Mutational analysis of a minibinder against a Clostridium HigA2-like protein

This site on the HigA2-like helix-turn-helix domain-containing protein from Clostridium mixes exposed nonpolar side chains with lysines and glutamates. A binder must cover the greasy surface without burying unpaired charges. All structures and outcomes here are computed predictions, and no binding has been measured.

Target sequence: MKNTNLISMIELSGKDDADFKIGAFLQVLLEYHSISAETIALMSGVSEKEVVYLLETPKLVSLESKYKISKTVMSVRFLFKELES

Starting 94-residue minibinder: RRPPRISEREFEQFVEAPAKAFDPEEVAERLTGRVDEEVVRDFLETFRSIAENADSLAEKGLLSADGLARIRRNGRRGRRELRRALRRLARRSR

Co-folded model of the target and the binder:
């Protein structure tokens, strides 16, 4: 229920903020799917600090690290897709 | 084995184009023509790597038993779709 509304808000939030969109997808994984920032960092090959910065202050994260984290987030979203929805 | 370089515009496309996609083939389709083919391939390989390494993460306590079960269930389907996407990408390169 709330996951659907959060995704809708992401789609309506604005077209020029990829940092915000990827941060929101990441937040869904952390809060609703119980995947830690440490796990995301290990999957992505980045530091846990960079994952946390992407949520808080994405301008401090290099483009390379943002891409590495984004690949993981998009992959994990698909792998954790709920079967009944 | 070099990671592809990605521009800011390609990063924006990588986040935006497949936002509603729910399988690897659809992701590849939505990104084709918007990012370099190496970026598409890199994503598909990343998906495969995560699905294949889920057991290791669970052994380290970094992934719950429920998370492992979900990845195993969806990873099998995703690997079949990944294989199709990679074949389609390879034929287009010829």

Each candidate is built on the best design so far, the incumbent, and compared with it. Residues belong to the binder unless marked as the target's.

1. F11W, P18K, P24R and R70F alter contacts with target A18, L63, K66 and Y67 (F11), M74 (P18), F78 (P24), and H33 and F80 (R70). The predicted effect is much weaker binding. The candidate cannot be placed reliably on the target, so contacts offer no explanation.

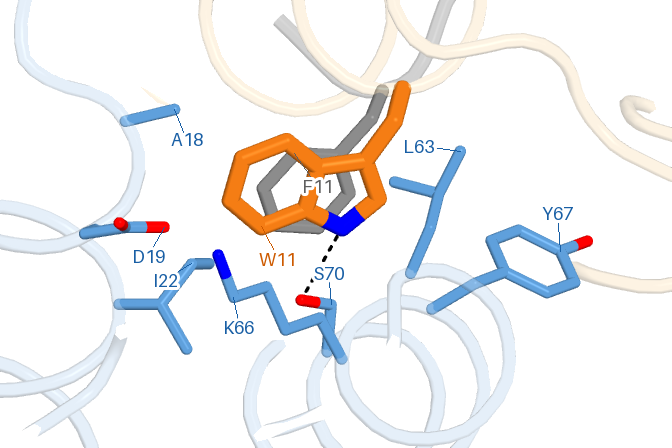
F11W is shown near target L63, K66 and Y67, with the old side chain gray, the new one orange and target residues blue. Each close-up shows one of several predicted models, with close polar atoms joined by dashes; the discussion ignores those that don't recur across predictions.

2. P18V and V39I change residues resting on target M74 and Y67, respectively. The binder is predicted to bind better, and both are carried forward. These contacts persist, and I39 adds a backbone hydrogen bond to target Y67. Removing proline may steady helix 1, or the larger isoleucine may fit more closely.

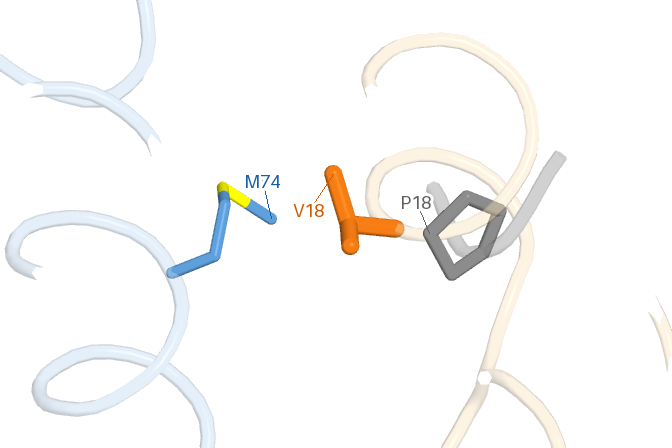
P18V is shown beside target M74.

3. P3T replaces a loop proline that grazes the target, and D42S replaces a helix 3 aspartate that hydrogen-bonds to target Y67 and pairs with target K71. The prediction is an improvement, making this the incumbent. T3 lies against target Y67 and K68, and both new residues hydrogen-bond to target K71. Small hydroxyl side chains may suit this spot well enough to offset the lost salt bridge.

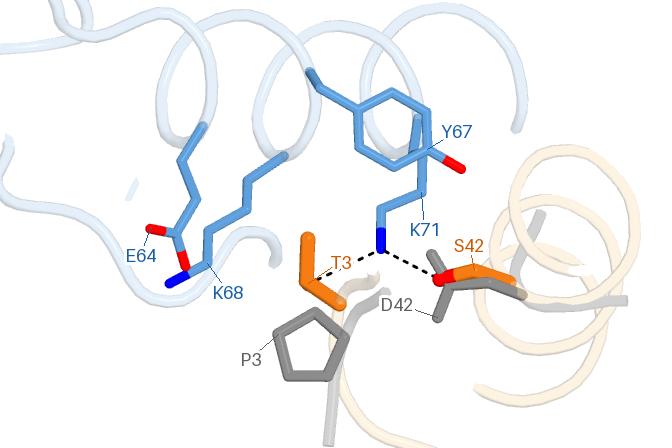
P3T and D42S are shown with target E64, Y67, K68 and K71.

4. F14L alters a helix 1 ring lying on target Y67, S70 and K71, while A21D alters a peripheral loop residue. Together they are a large predicted setback. L14 retains only target Y67, and P4 loses that tyrosine. Leucine may be too small here, although the added charge could also contribute.

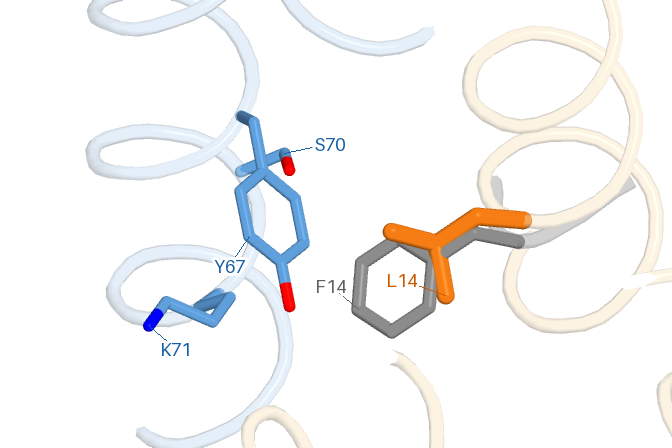
F14L is shown with target Y67, S70 and K71.

5. L62Y changes a loop contact with target T39 and L42. In helix 4, G67N, R70T and N74G replace a glycine near target F80, an arginine touching target H33 and F80, and an asparagine bonded to the target backbone. Binding is expected to strengthen, and all four are kept. Y62 spreads across target E38, T39 and L42, N67 hydrogen-bonds to the backbone of target H33, and N67 and T70 meet target F80. This coverage plausibly outweighs the lost N74 bonds.

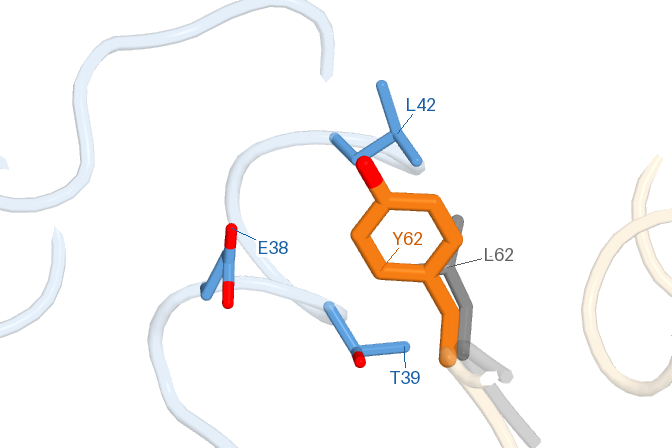
L62Y is shown with target E38, T39 and L42.

6. T3I changes the contact with target Y67 and K68, and F11Y changes the ring among target A18, L63, K66 and Y67. The modelled binder ends up binding about as well as before, so the incumbent stays. Both keep their packing, and Y11 hydrogen-bonds to target D19, which may merely repay the cost of taking those groups from water.

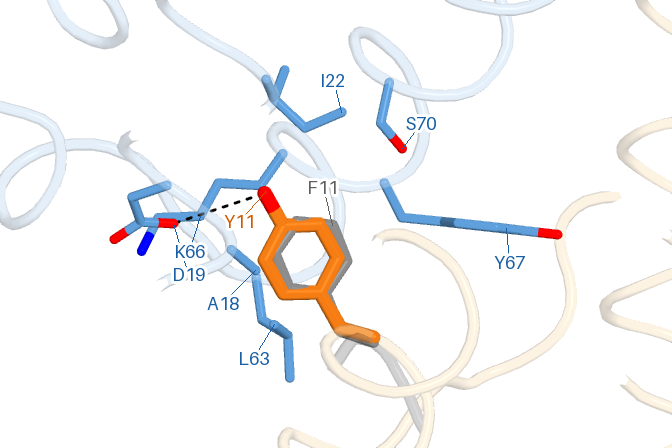
F11Y is shown with target A18, D19, L63 and Y67.

7. F22V replaces a loop residue touching target K81, and E81Y replaces one with no stable partner. The computed result is no real change, and neither is kept. V22 only skims the surface, while Y81 reaches target L83. These edge contacts may be minor or may cancel.

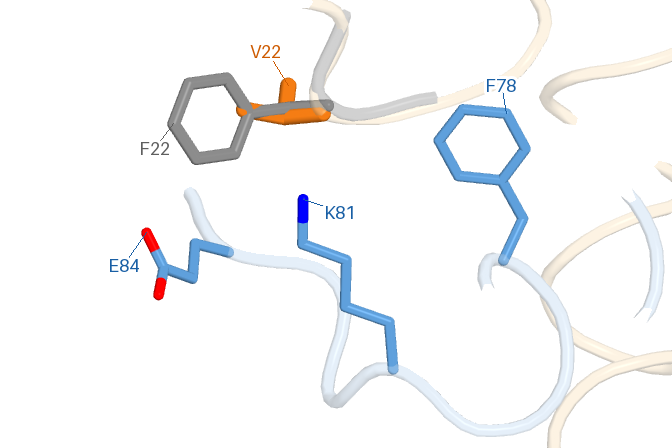
F22V is shown with target F78, K81 and E84.

8. I39V and S42E alter the helix 3 residues bonded to target Y67 and K71. Introduced together, they are a predicted setback. E42 pairs with target K71 and hydrogen-bonds to target Y67, but V39 lacks the backbone bond, and T3 and P4 lose their packing. The longer acid may displace the N-terminal loop, costing more than its salt bridge returns.

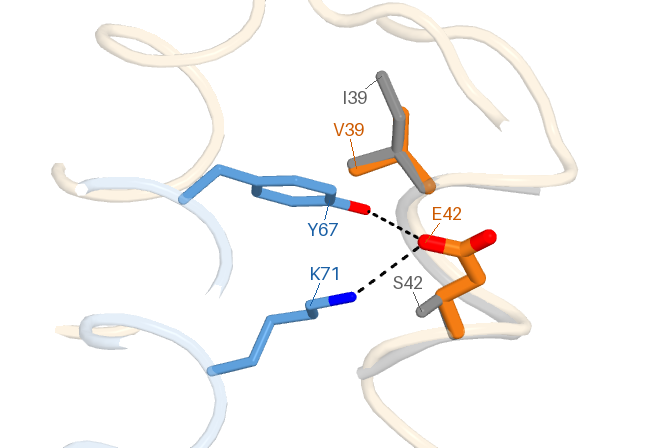
S42E and I39V are shown with target Y67 and K71.

9. A21Y, T46I, I50D and Y62A come together. A21 is peripheral, T46 touches target K71, I50 sits among target M43, T72, V76 and L79, and Y62 covers target E38, T39 and L42. The expected effect is far weaker binding. The binder shifts, with D50 nearly detached and A62 out of contact. Placing a carboxylate in a largely nonpolar patch and removing the tyrosine ring are both probably costly.

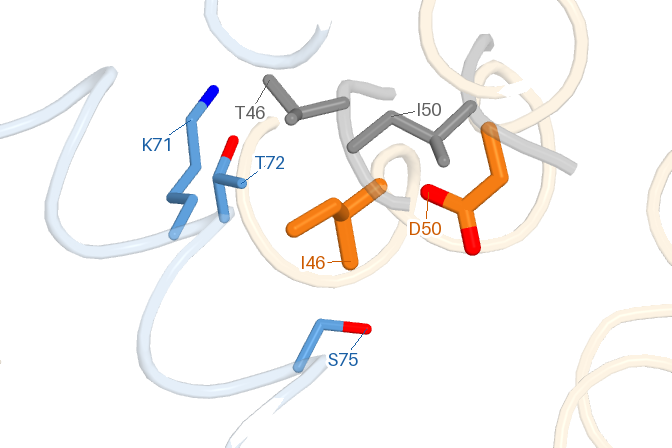
I50D and T46I are shown with target K71, T72 and S75, the old binder overlaid on the new pose.

10. D23S changes a loop residue grazing target F78, and F47D changes a helix 3 ring lying on target S75, F78 and L79. The binder is predicted to bind worse. S23 remains marginal, and D47 holds only target S75. Aspartate presumably cannot replace the ring's cover of nonpolar surface.

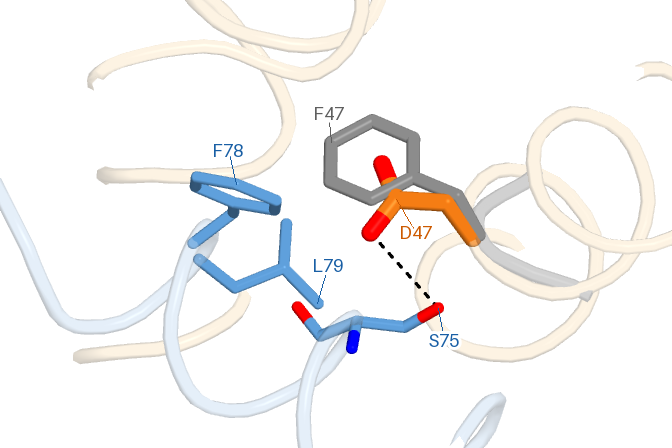
F47D is shown with target S75, F78 and L79.

11. The mutations are A19F, E38N, F43Q and Y62R. A19 touches target F25, binder E38 grazes target Y67, F43 spans target K71, M74, S75 and F78, and Y62 covers target E38, T39 and L42. The prediction is a large regression from the incumbent. F19 additionally reaches target I7, I10 and K21, Q43 hydrogen-bonds to target S75, and R62 pairs with target E38. These gains apparently fail to replace the aromatic packing at 43 and 62.

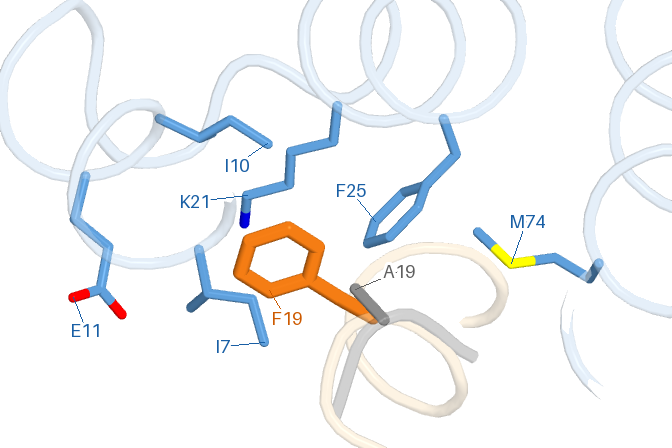
A19F is shown with target I7, I10, K21 and F25.

12. T3Y enlarges the residue on target Y67 and K68, and A21I enlarges one skimming target F78 and K81. The pair is a major setback for modelled binding. Y3 finds no stable partner, I21 stays marginal, and P4 and F43 lose contacts. Tyrosine may be too bulky for this loop position.

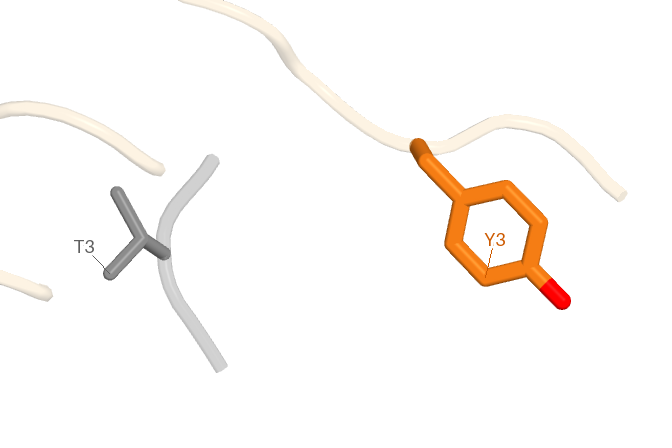
T3Y is shown with the old binder overlaid on the new pose.

13. T3V, V18I, S42A and F47A alter contacts with target Y67 and K68 (T3), M74 (V18), K71 (S42), and S75, F78 and L79 (F47). Binding is expected to become much weaker. V3 and I18 extend their contacts, but A42 cannot hydrogen-bond to target K71, and A47 loses target F78 and L79. The two truncations are the likeliest causes.

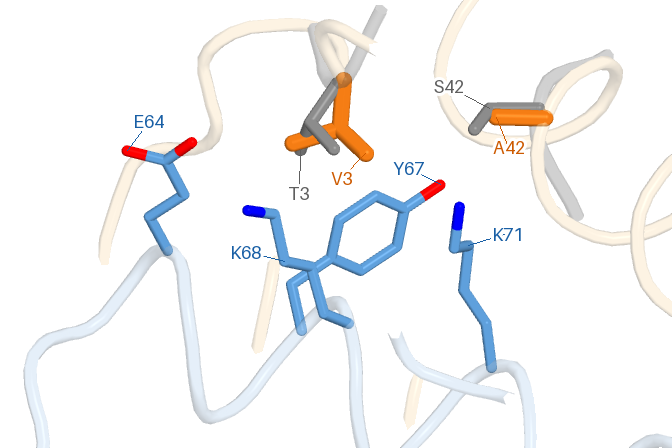
T3V and S42A are shown with target E64, Y67, K68 and K71.

14. This candidate carries I6E, E12D, F14A and F47Y. I6 touches target L63 and Y67, E12 is marginal, and F14 and F47 lie along the target helix from Y67 to L79. It ends up with far worse predicted binding. The binder shifts, E6 and D12 have no lasting contact, and A14 meets target I7. Y47 keeps the former ring's partners, which points toward lost packing at 6 and 14.

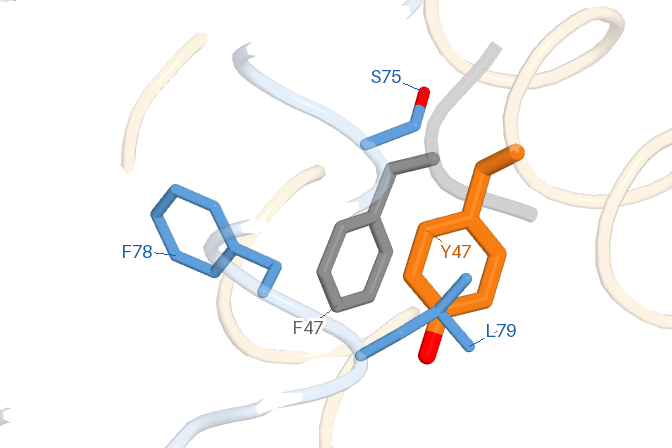
F47Y is shown with target S75, F78 and L79.

15. In helix 4, R73K alters a salt bridge to target E82, and E81V alters an unengaged residue. Predicted binding is about level with the incumbent, which remains. K73 rests on target L83 instead and V81 stays free, suggesting that this salt bridge is replaceable.

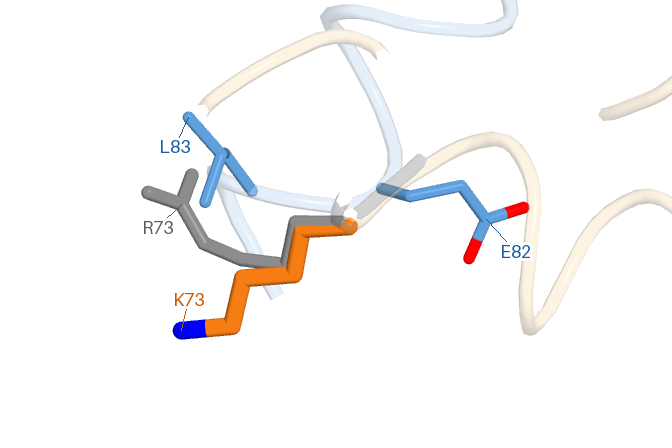
R73K is shown with target E82 and L83.

16. F11L changes the ring among target A18, L63, K66 and Y67, N67R and I71R change residues on target F80, and E81L changes a free one. The set is a large computed setback. L11 gains target I22 but loses target A18 and L63, R67 hydrogen-bonds to target Y32 and H33, R71 moves to target L83, and L81 touches target E82. A poorly filled pocket and charge beside target F80 are both plausible causes.

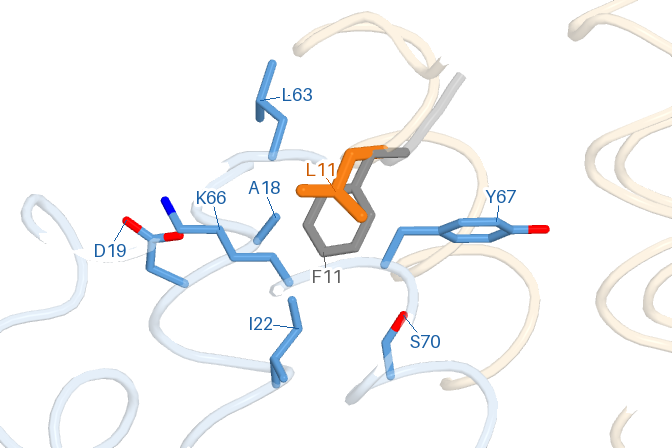
F11L is shown with target A18, I22, L63, K66 and Y67.

17. F43L replaces the ring spanning target K71, M74, S75 and F78, and T70Y changes a contact with target F80. The predicted effect is weaker binding. Y70 keeps its partner, whereas L43 retains only target K71, so leucine probably lacks the necessary reach.

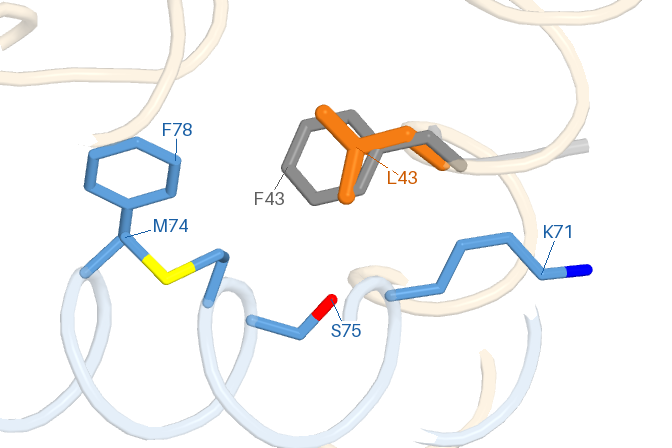
F43L is shown with target K71, M74, S75 and F78.

18. F43S changes the same ring, while T70F, R73N and G74F change residues at target F80, at target E82 and near target L79, respectively. The binder is predicted to bind far worse. It shifts, S43 scarcely reaches the target, and the three helix 4 positions have no stable contact. Loss of the central ring and added bulk in helix 4 may both unseat it.

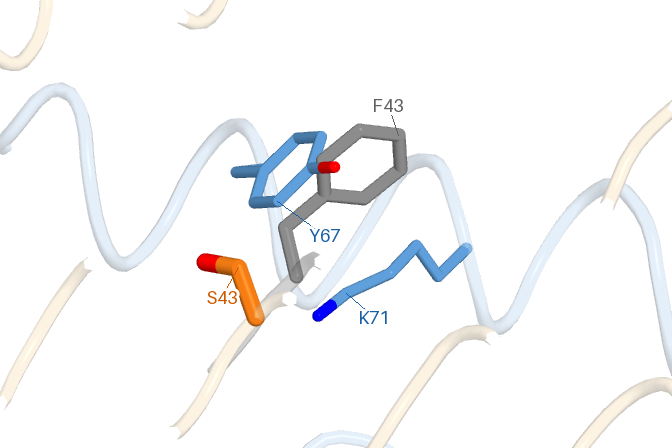
F43S is shown with target Y67 and K71, the old binder overlaid on the new pose.

The best design is candidate 5, which carries P3T, P18V, V39I, D42S, L62Y, G67N, R70T and N74G. It is predicted to bind far better than the start, with a confidently modelled interface.

Final sequence: RRTPRISEREFEQFVEAVAKAFDPEEVAERLTGRVDEEIVRSFLETFRSIAENADSLAEKGYLSADNLATIRRGGRRGRRELRRALRRLARRSR

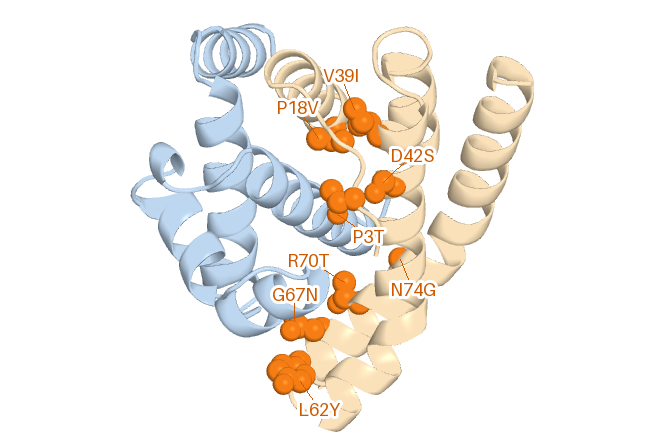
The final complex is shown with the target pale blue, the binder pale orange and side chains that differ from the start as orange spheres.

Because every candidate combines mutations, preferences at single positions remain inferences. The predictions favor continuous nonpolar cover from target L63 to F80, supplied by an aromatic ring at 11, phenylalanines at 14, 43 and 47, and branched aliphatic residues at 6, 18, 39, 50 and 71. Around this core they favor a compact threonine or isoleucine at 3, serine at 42 for target K71, tyrosine at 62 over target T39 and L42, and asparagine at 67 for the backbone of target H33. They disfavor shrinking the core rings, placing charges at 6, 47, 50 or 71, and trading packing for new salt bridges.